# Supplementary Note: Sequential Edits to a Minibinder Against a Four-Helix Bundle Copper-Binding Protein

The target was a four-helix bundle copper-binding protein from *Cryobacterium*; the sequence used may be one domain of it. The binder was a minibinder of 65 residues. Nothing described here was made or tested in a laboratory: structures and binding effects alike are computed predictions.

Target sequence: MNANLFAAASPVEVQDCIDACTDLERISEDCAEACLRLHGGDDDVTECFLADLDCVEVCAATNRLLGWRSRSDGPTTQAMLQACREAASVSIAACERMLPGRPHWTSCVPAAHRAIAACTALLEVFEPDAV

Starting design: MNVSKKPLLLVLFFAQLVEEKPEKLDFAIEQLKRAFFTEDEKKVGIEILKSSDNPNVQKLIKVVE

Computed backbone of the complex, before any changes:
């Protein structure tokens, strides 16, 4: 079995990651706007707002790098995929603190998990030992 | 060319925060100082801030300028 036959990710794996990050970007932006509509200045709301905005930016950057296929498996892209997983993980924790009694944040946790899974799958192809 | 929503959302959120929790003013200033605004985003952000009569919101204008 030749492990090197699949050193680069397939087009489907790359597209799946782009789709997951696109969905998380939109949901994170919607969640950030929803945080704006909450009053009272709760620290959980502020933390969720900032985590959501981080996800918007990191997901957008990840999509741009993955869309430029000429260098999609290089060290810059790998570092961006790791940053995307971190931003999504922070977003999960922040959204979970919002969820009791606030159903508007229900969709952010599954979207963040999907993005983490897609980024992890690409990282396993690009750097199997680093995952 | 599309303008990102993030800089305007930051201005709106922290204006609301300092209006409701004046003790968060220094935190809001720190967050807005870290943000990068284009010149067009500065103009819109300042207009948003000027629309409030709240003295703590008014203090954010010079941070965005």
């Amino acid at each position: 079995m030749n492990a090197n036959l699949f050193a680069a990710a397939s087009p489907v794996e790359v597209q799946d990651c782009i789709d997951a990050c696109t969905d998380l970007e939109r949901i994170s932006e919607d969640c950030a706007e929803a945080c704006l509509r909450l009053h009272g200045g709760d620290d959980d709301v502020t933390e969720c707002f900032l985590a959501d905005l981080d996800c918007v930016e990191v997901c957008a950057a990840t999509n741009r790098l993955l869309g430029w296929r000429s260098r999609s498996d290089g060290p810059t892209t790998q570092a961006m995929l790791q940053a995307c997983r971190e931003a999504a993980s922070v977003s999960i924790a922040a959204c979970e603190r919002m969820l009791p009694g606030r159903p508007h944040w229900t969709s952010c946790v599954p979207a963040a998990h999907r993005a983490i899974a897609a980024c992890t799958a690409l990282l396993e192809v690009f750097e199997p030992d680093a995952v | 060319m599309n303008v990102s929503k993030k800089p305007l959302l930051l201005v709106l959120f922290f204006a609301q925060l300092v209006e409701e929790k004046p003790e968060k003013l220094d935190f809001a200033i720190e967050q807005l100082k870290r943000a990068f605004f284009t010149e067009d985003e500065k103009k819109v952000g300042i207009e948003i801030l000027k629309s409030s009569d709240n003295p703590n919101v008014q203090k954010l204008i010079k941070v965005v300028e």

In its modelled complex, the starting design met the target mainly through its first helix. F13 sat at the centre, against the target's C35, L36, V45, T46 and F49. Around it, L9 touched E33 and F49, L10 touched L53, L12 touched L36, and F14 touched L50. At one end of the helix, K5 formed a salt bridge with the target's E33 and lay against E29, while K6 contacted L53 and E57. Towards the other end, Q16 and E20 reached the target loop around H39 and G40. Beyond the helix, K21 hydrogen-bonded to the backbone of G41, K24 paired with D43, and F27 on the second helix touched T46.

Each variant below was compared with the baseline, meaning the best design up to that point. An edit was carried forward only if its variant replaced the baseline.

## 1. F13→R with A28→V

This variant, which changed F13 on helix 1 and A28 on helix 2, was a far poorer predicted binder, and the baseline stayed as it was. F13 had filled a largely nonpolar patch formed by the target's C35, L36, V45, T46 and F49; A28 had no steady contact. The model did not place the variant reliably, so its new contacts are unknown. A likely reason is that arginine brought a positive charge to a greasy patch.

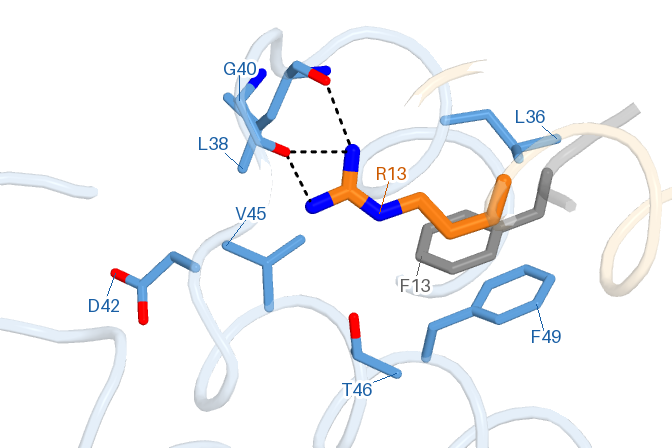
Close-up of F13→R with the target's L36, L38, G40, D42, V45, T46 and F49; the old side chain is gray, the new one orange and the target's residues blue. In every panel, a dashed line is a polar contact in that particular model; some don't hold up in repeat predictions, and the text doesn't count them.

## 2. F13→M with E20→N

Putting methionine at 13 and asparagine at 20 was predicted to weaken binding, and neither edit was kept. F13 had its central contacts, and E20 had hydrogen-bonded to the target's H39 and to the backbone of G40. No dependable placement emerged for the variant. Methionine is nonpolar but not aromatic, so the lost ring may have mattered; the shorter, uncharged N20 may also have contributed.

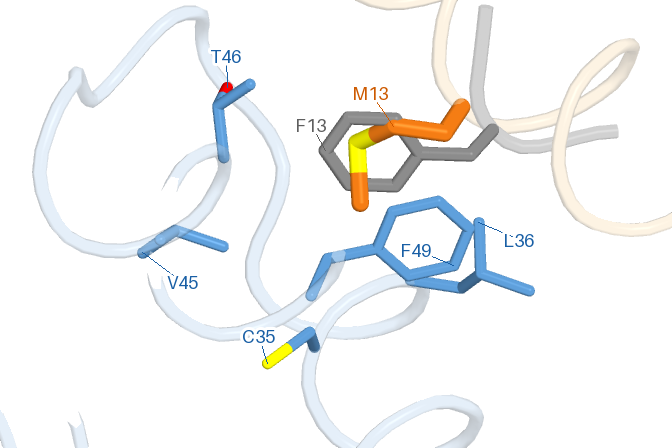
Close-up of F13→M with the target's C35, L36, V45, T46 and F49.

## 3. L9→N with E20→Q

With asparagine at 9 and glutamine at 20, predicted affinity decreased, and the baseline was unchanged. L9 had rested against the target's E33 and F49, and E20 had bonded to H39 and G40. The variant's own contacts could not be modelled with confidence. Asparagine is polar and probably a poor partner for F49, though the loss of E20's charge cannot be ruled out as a cause.

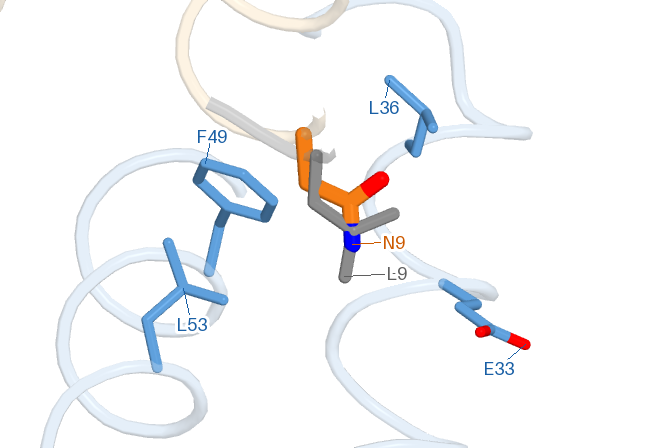
Close-up of L9→N with the target's E33, L36, F49 and L53.

## 4. L9→K with L12→W

Lysine at 9 together with tryptophan at 12 made a poorer predicted binder, so both edits were dropped. L9 had touched the target's E33 and F49, and L12 had touched L36. The model was unsure where the variant sat. K9 could in principle have attracted E33, but any such gain did not show in the result; the much larger W12 may have crowded the interface.

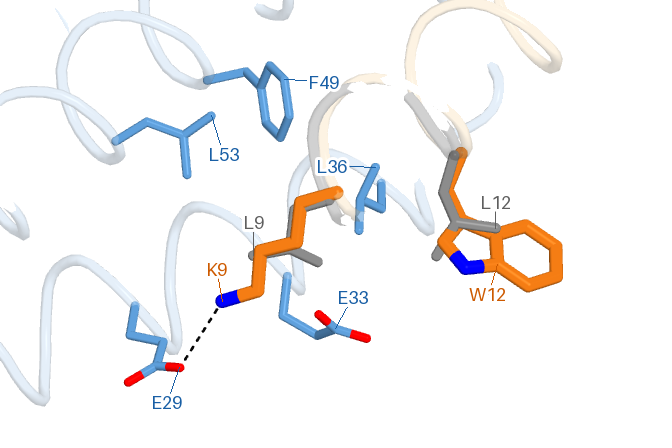
Close-up of L9→K and L12→W with the target's E29, E33, L36, F49 and L53.

## 5. L9→Q with Q31→L

Glutamine at 9 and leucine at 31 were predicted to destabilize the complex by a large margin, and the baseline held. L9 had lain against the target's E33 and F49, whereas Q31, on helix 2, had only grazed L50. The variant had no trustworthy pose. The likelier culprit is the polar side chain at 9, since position 31 had little contact to lose, but the two edits were not separated.

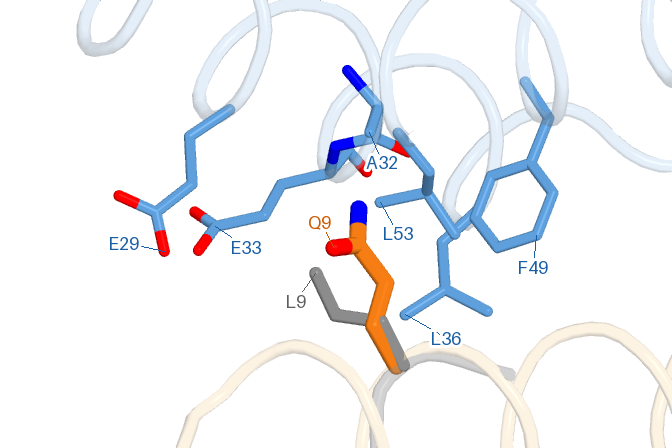
Close-up of L9→Q, with the variant laid onto the earlier design's pose and the target's E29, A32, E33, L36, F49 and L53 drawn.

## 6. F13→I with E20→H

The pair of isoleucine at 13 and histidine at 20 gave a far poorer predicted binder and was not carried forward. F13 had made the broad central contact, while E20 had held the target's H39 and G40. How the variant sat could not be determined. Isoleucine is nonpolar but smaller than phenylalanine and not aromatic, so it probably filled the central patch less well. What H20 did on its own remained open.

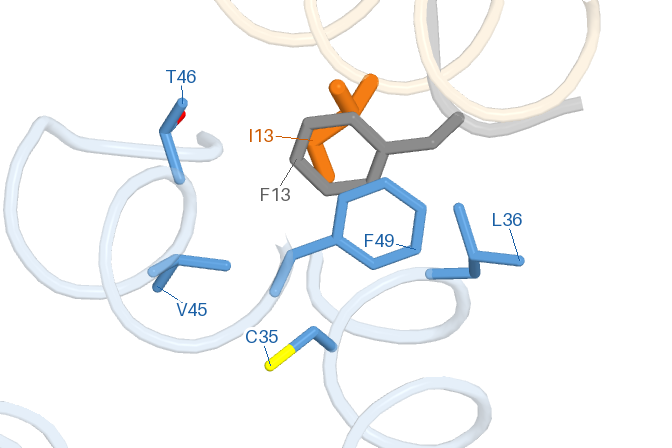
Close-up of F13→I with the target's C35, L36, V45, T46 and F49.

## 7. L9→T with K24→R

Changing L9 to threonine and K24 to arginine was predicted to weaken binding, and the baseline remained. L9 had contacted the target's E33 and F49; K24, in the loop after helix 1, had formed a salt bridge with D43. The variant's pose was too uncertain to read. Arginine keeps the positive charge, so the smaller, more polar T9 is the more likely cause, though not a proven one.

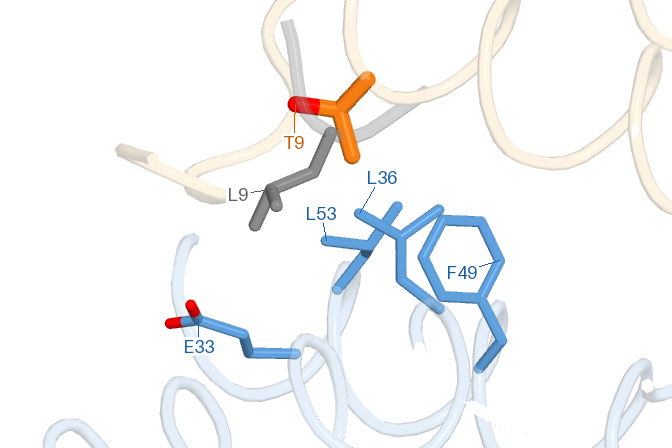
Close-up of L9→T with the target's E33, L36, F49 and L53.

## 8. F14→E with L17→V

Glutamate at 14 and valine at 17 caused a large drop in predicted affinity, and neither was retained. F14 had rested against the target's L50, and L17 had made slight contact with G41 and T46. The model offered no reliable picture of the new interface. A negative charge facing a leucine is the probable problem; trimming L17 to valine was a milder change.

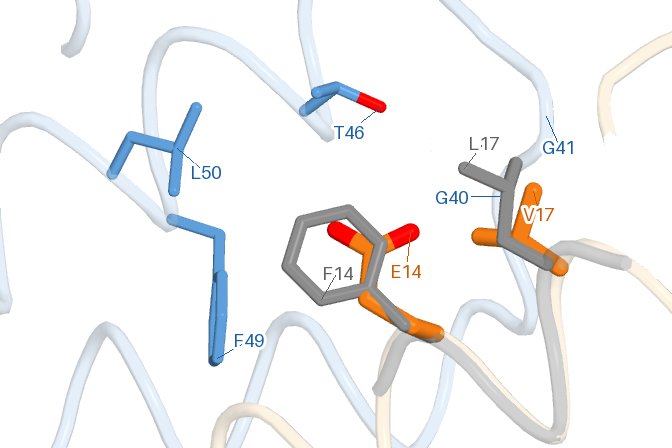
Close-up of F14→E and L17→V with the target's G40, G41, T46, F49 and L50.

## 9. L9→N with Q16→T

Asparagine at 9, now joined by threonine at 16, again gave a poorer predicted binder, and the baseline stood. L9 had touched the target's E33 and F49. Q16 had hydrogen-bonded to the backbone of L36 and lain against H39. New contacts could not be assigned. Both changes plausibly hurt: N9 is polar where L9 was greasy, and T16 is shorter than glutamine.

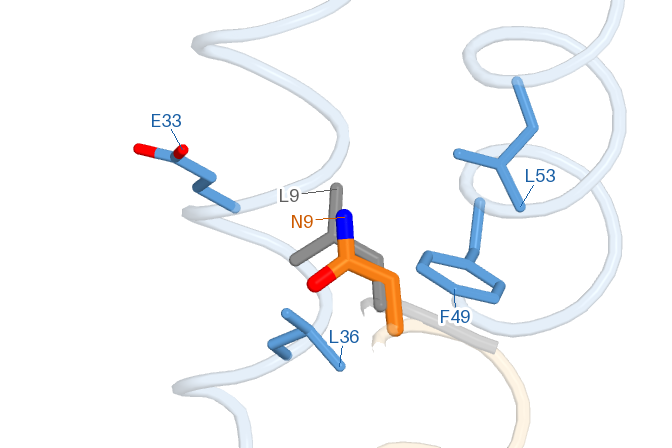
Close-up of L9→N with the target's E33, L36, F49 and L53.

## 10. K6→M with Q16→W

Methionine at 6 and tryptophan at 16 made the predicted binding far weaker, so the baseline was kept. K6 had lain against the target's L53 and E57, and Q16 had bonded to the backbone of L36 beside H39. The variant was not placed with confidence. M6 gave up a positive charge near an acidic residue, and W16 replaced a polar side chain with a bulky one; either could be responsible.

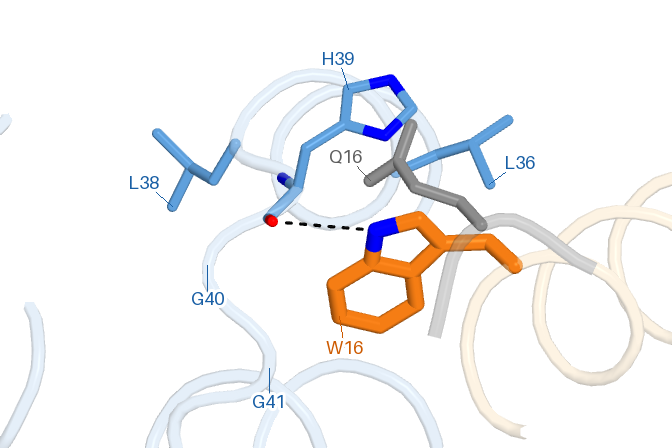
Close-up of Q16→W with the target's L36, L38, H39, G40 and G41.

## 11. K6→R with F13→Y

Arginine at 6 and tyrosine at 13 gave a better predicted binder, and this variant became the baseline. R6 kept K6's contacts with the target's L53 and E57. Y13 still lay against L36, T46 and F49, no longer clearly touched C35 or V45, and added hydrogen bonds to T46 and to its backbone. Tyrosine probably helped by keeping the aromatic ring while adding a polar group, although R6's share is unknown.

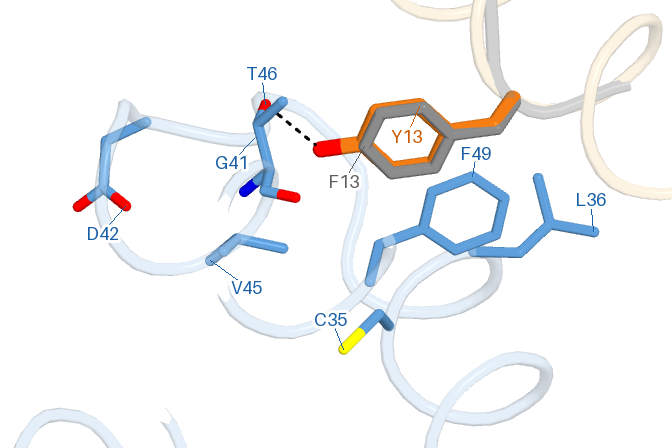
Close-up of F13→Y with the target's C35, L36, G41, D42, V45, T46 and F49.

## 12. L9→I with L10→P

Isoleucine at 9 and proline at 10 lowered predicted affinity, leaving the baseline with R6 and Y13. I9 held the same target residues as L9, E33 and F49. P10 made only slight contact with F49 and L53, where L10 had rested firmly on L53. Nearby, R6 swapped its contacts with L53 and E57 for salt bridges with E25 and E29. Proline disfavours helix interiors, which may be why the end of the interface shifted.

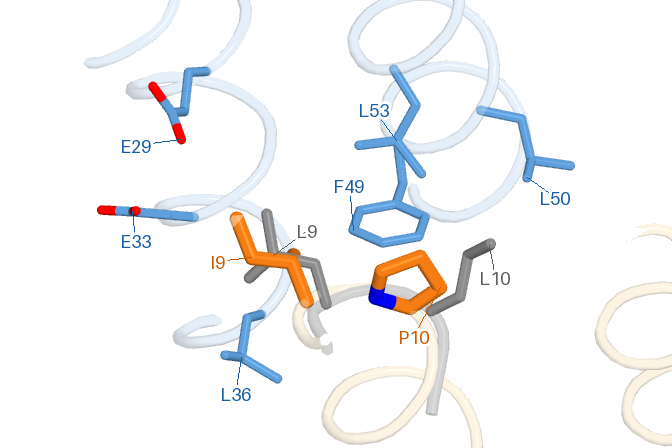
Close-up of L9→I and L10→P with the target's E29, E33, L36, F49, L50 and L53.

## 13. E20→H with F27→Q

With histidine at 20 and glutamine at 27, the complex was predicted to be more stable, and both edits joined the baseline. E20 had hydrogen-bonded to the target's H39 and G40; H20 simply lay against them. F27 had touched T46, while Q27 only brushed D43 and T46. Q16's hydrogen bond moved from the backbone of L36 to that of G40, L17 now met G40, and F14 shifted from L50 to T46. These exchanges do not clearly explain the gain.

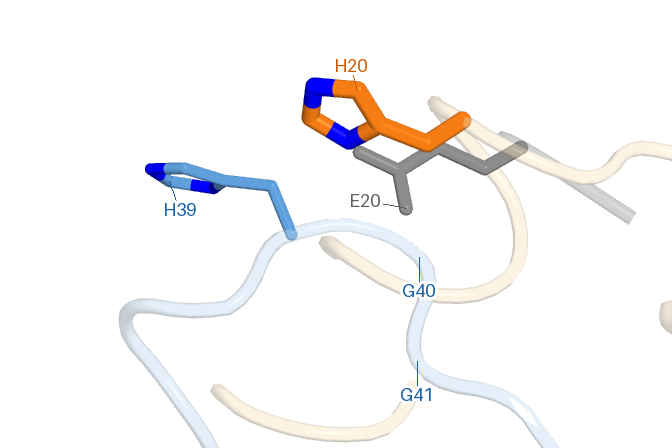
Close-up of E20→H with the target's H39, G40 and G41.

## 14. L12→Q with P55→E

Glutamine at 12 and glutamate at 55 left predicted affinity about level, and the baseline was not replaced. Q12 lay against the target's L36, just as L12 had. Position 55, on helix 4, had no steady target contact before or after. The unchanged contact fits the flat result and suggests that a polar side chain can be tolerated at 12.

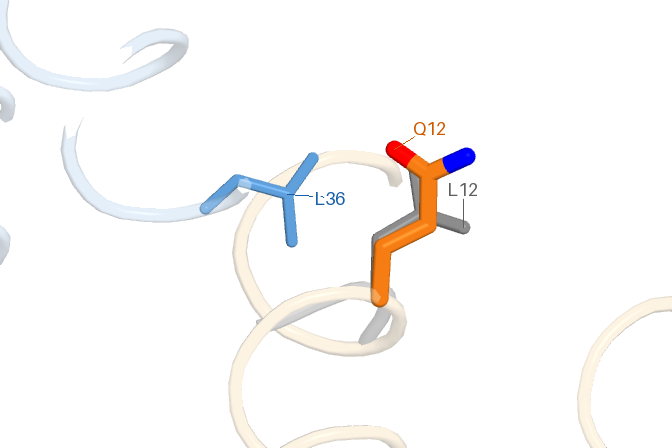
Close-up of L12→Q with the target's L36.

## 15. Q31→E with P55→E

The variant with glutamate at both 31 and 55 was predicted to strengthen binding, and it became the baseline. Yet E31 only skimmed the target's L50, as Q31 had, and E55 had no steady contact. K5 even lost its salt bridge with E29. The contacts therefore do not account for the improvement, and neither edit can be singled out.

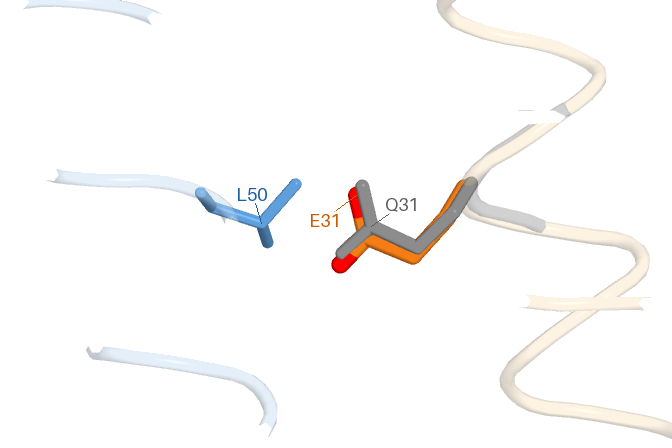
Close-up of Q31→E with the target's L50.

## 16. L10→I with L12→P

Isoleucine at 10 and proline at 12 produced a poorer predicted binder, and the baseline was unchanged. I10 kept the target's L53 and added F49, and P12 still met L36. Elsewhere, K5's salt bridge passed from E33 to E29, and R6 lost its salt bridge with D54. Since the direct contacts survived, strain from a proline within the helix is a reasonable suspect.

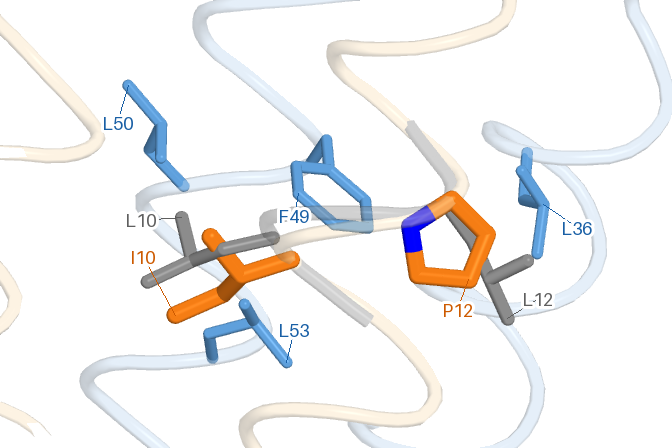
Close-up of L10→I and L12→P with the target's L36, F49, L50 and L53.

## 17. L12→M with Q27→Y

Methionine at 12 and tyrosine at 27 were predicted to weaken binding, and neither was carried forward. M12 still touched the target's L36. Y27 rested more fully on T46 than Q27 had, but F14 lost its own contact with T46, and S4 lost a hydrogen bond to E57. The larger Y27 may have displaced F14, so its added contact brought no predicted net benefit.

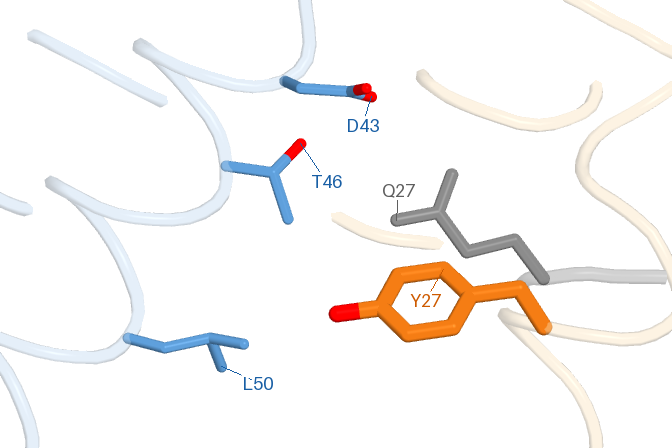
Close-up of Q27→Y with the target's D43, T46 and L50.

## 18. P7→A with Q27→L

Alanine at 7 and leucine at 27 gave a better predicted binder, and both entered the baseline. Position 7 had no steady contact in either design, and L27 met the target's T46 only lightly. Elsewhere, K5 gained a salt bridge with E29 and contact with E33, and E31 now rested on L50; S4 lost its bond to E57, and R6 its salt bridge with D54. Replacing proline with alanine may have suited the helix, but the gain cannot be assigned to either edit.

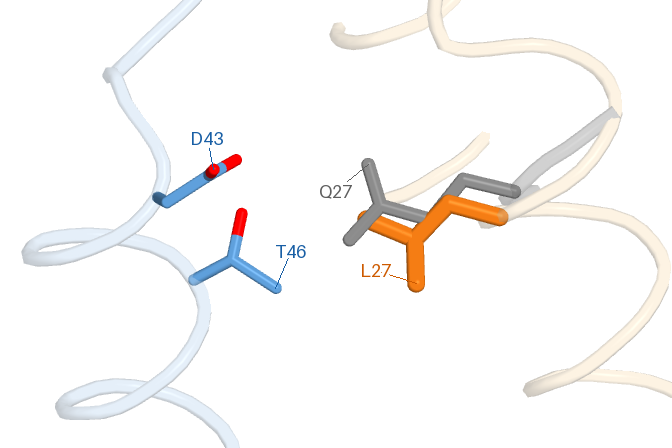
Close-up of Q27→L with the target's D43 and T46.

## 19. L12→F with Y13→R

Phenylalanine at 12 and arginine at 13 made a far poorer predicted binder, and the baseline stayed in place. L12 had touched the target's L36. Y13 had lain against C35, L36, T46 and F49 while hydrogen-bonding to T46 and its backbone. The variant could not be placed reliably. Arginine lacks the aromatic ring and adds a charge, a likely reason for the loss, though F12 may have added to it.

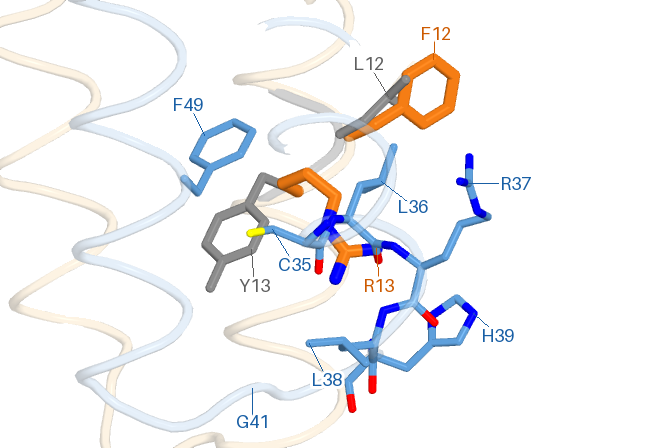
Close-up of L12→F and Y13→R, with the variant laid onto the earlier design's pose and the target's C35, L36, R37, L38, H39, G41 and F49 drawn.

## The best design

The best design was the baseline from variant 18. It carried K6→R, P7→A, F13→Y, E20→H, F27→L, Q31→E and P55→E, and was a far better predicted binder than the starting design.

Best design: MNVSKRALLLVLYFAQLVEHKPEKLDLAIEELKRAFFTEDEKKVGIEILKSSDNENVQKLIKVVE

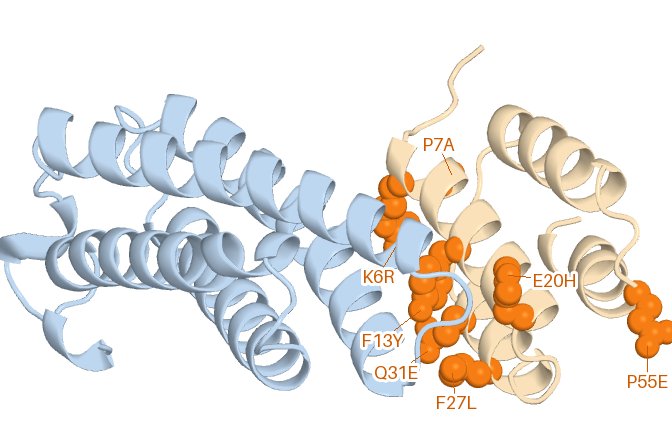
The whole final complex, with the target pale blue, the binder pale orange and the side chains that differ from the start shown as orange spheres.

## What this target wants from a binder

The predictions favored a first helix with a nonpolar face, basic residues at one end and polar contacts at the other. Its centre was position 13, against the target's C35, L36, T46 and F49. An aromatic residue suited it, and tyrosine, which also hydrogen-bonded to T46, was in the best design. Arginine, methionine and isoleucine there all came with losses, always alongside a second edit.

Position 9 favored leucine against E33 and F49. Asparagine, glutamine, lysine and threonine all accompanied poorer predictions; isoleucine did too, but only beside a proline at 10. Leucine at 10 and phenylalanine at 14 are also best kept, with a charge at 14 a particular risk. Position 12 was more forgiving: glutamine was about neutral, whereas tryptophan, phenylalanine, methionine and proline appeared only in poorer variants.

Near the target's acidic E29, E33 and E57, basic side chains at 5 and 6 made sense, as did K24 opposite D43. At the H39–G40 loop, glutamine was favored at 16 over threonine or tryptophan. Histidine at 20 succeeded in one pairing and failed in another, so its value depended on context or on its partner.

Position 27 made only light contact in the best design; glutamine and then leucine accompanied gains, tyrosine a loss. The benefits seen with edits at 7, 31 and 55 remain unexplained by direct contacts. The main things to avoid are polar or charged residues in the nonpolar centre and, more tentatively, proline within the contacting helix.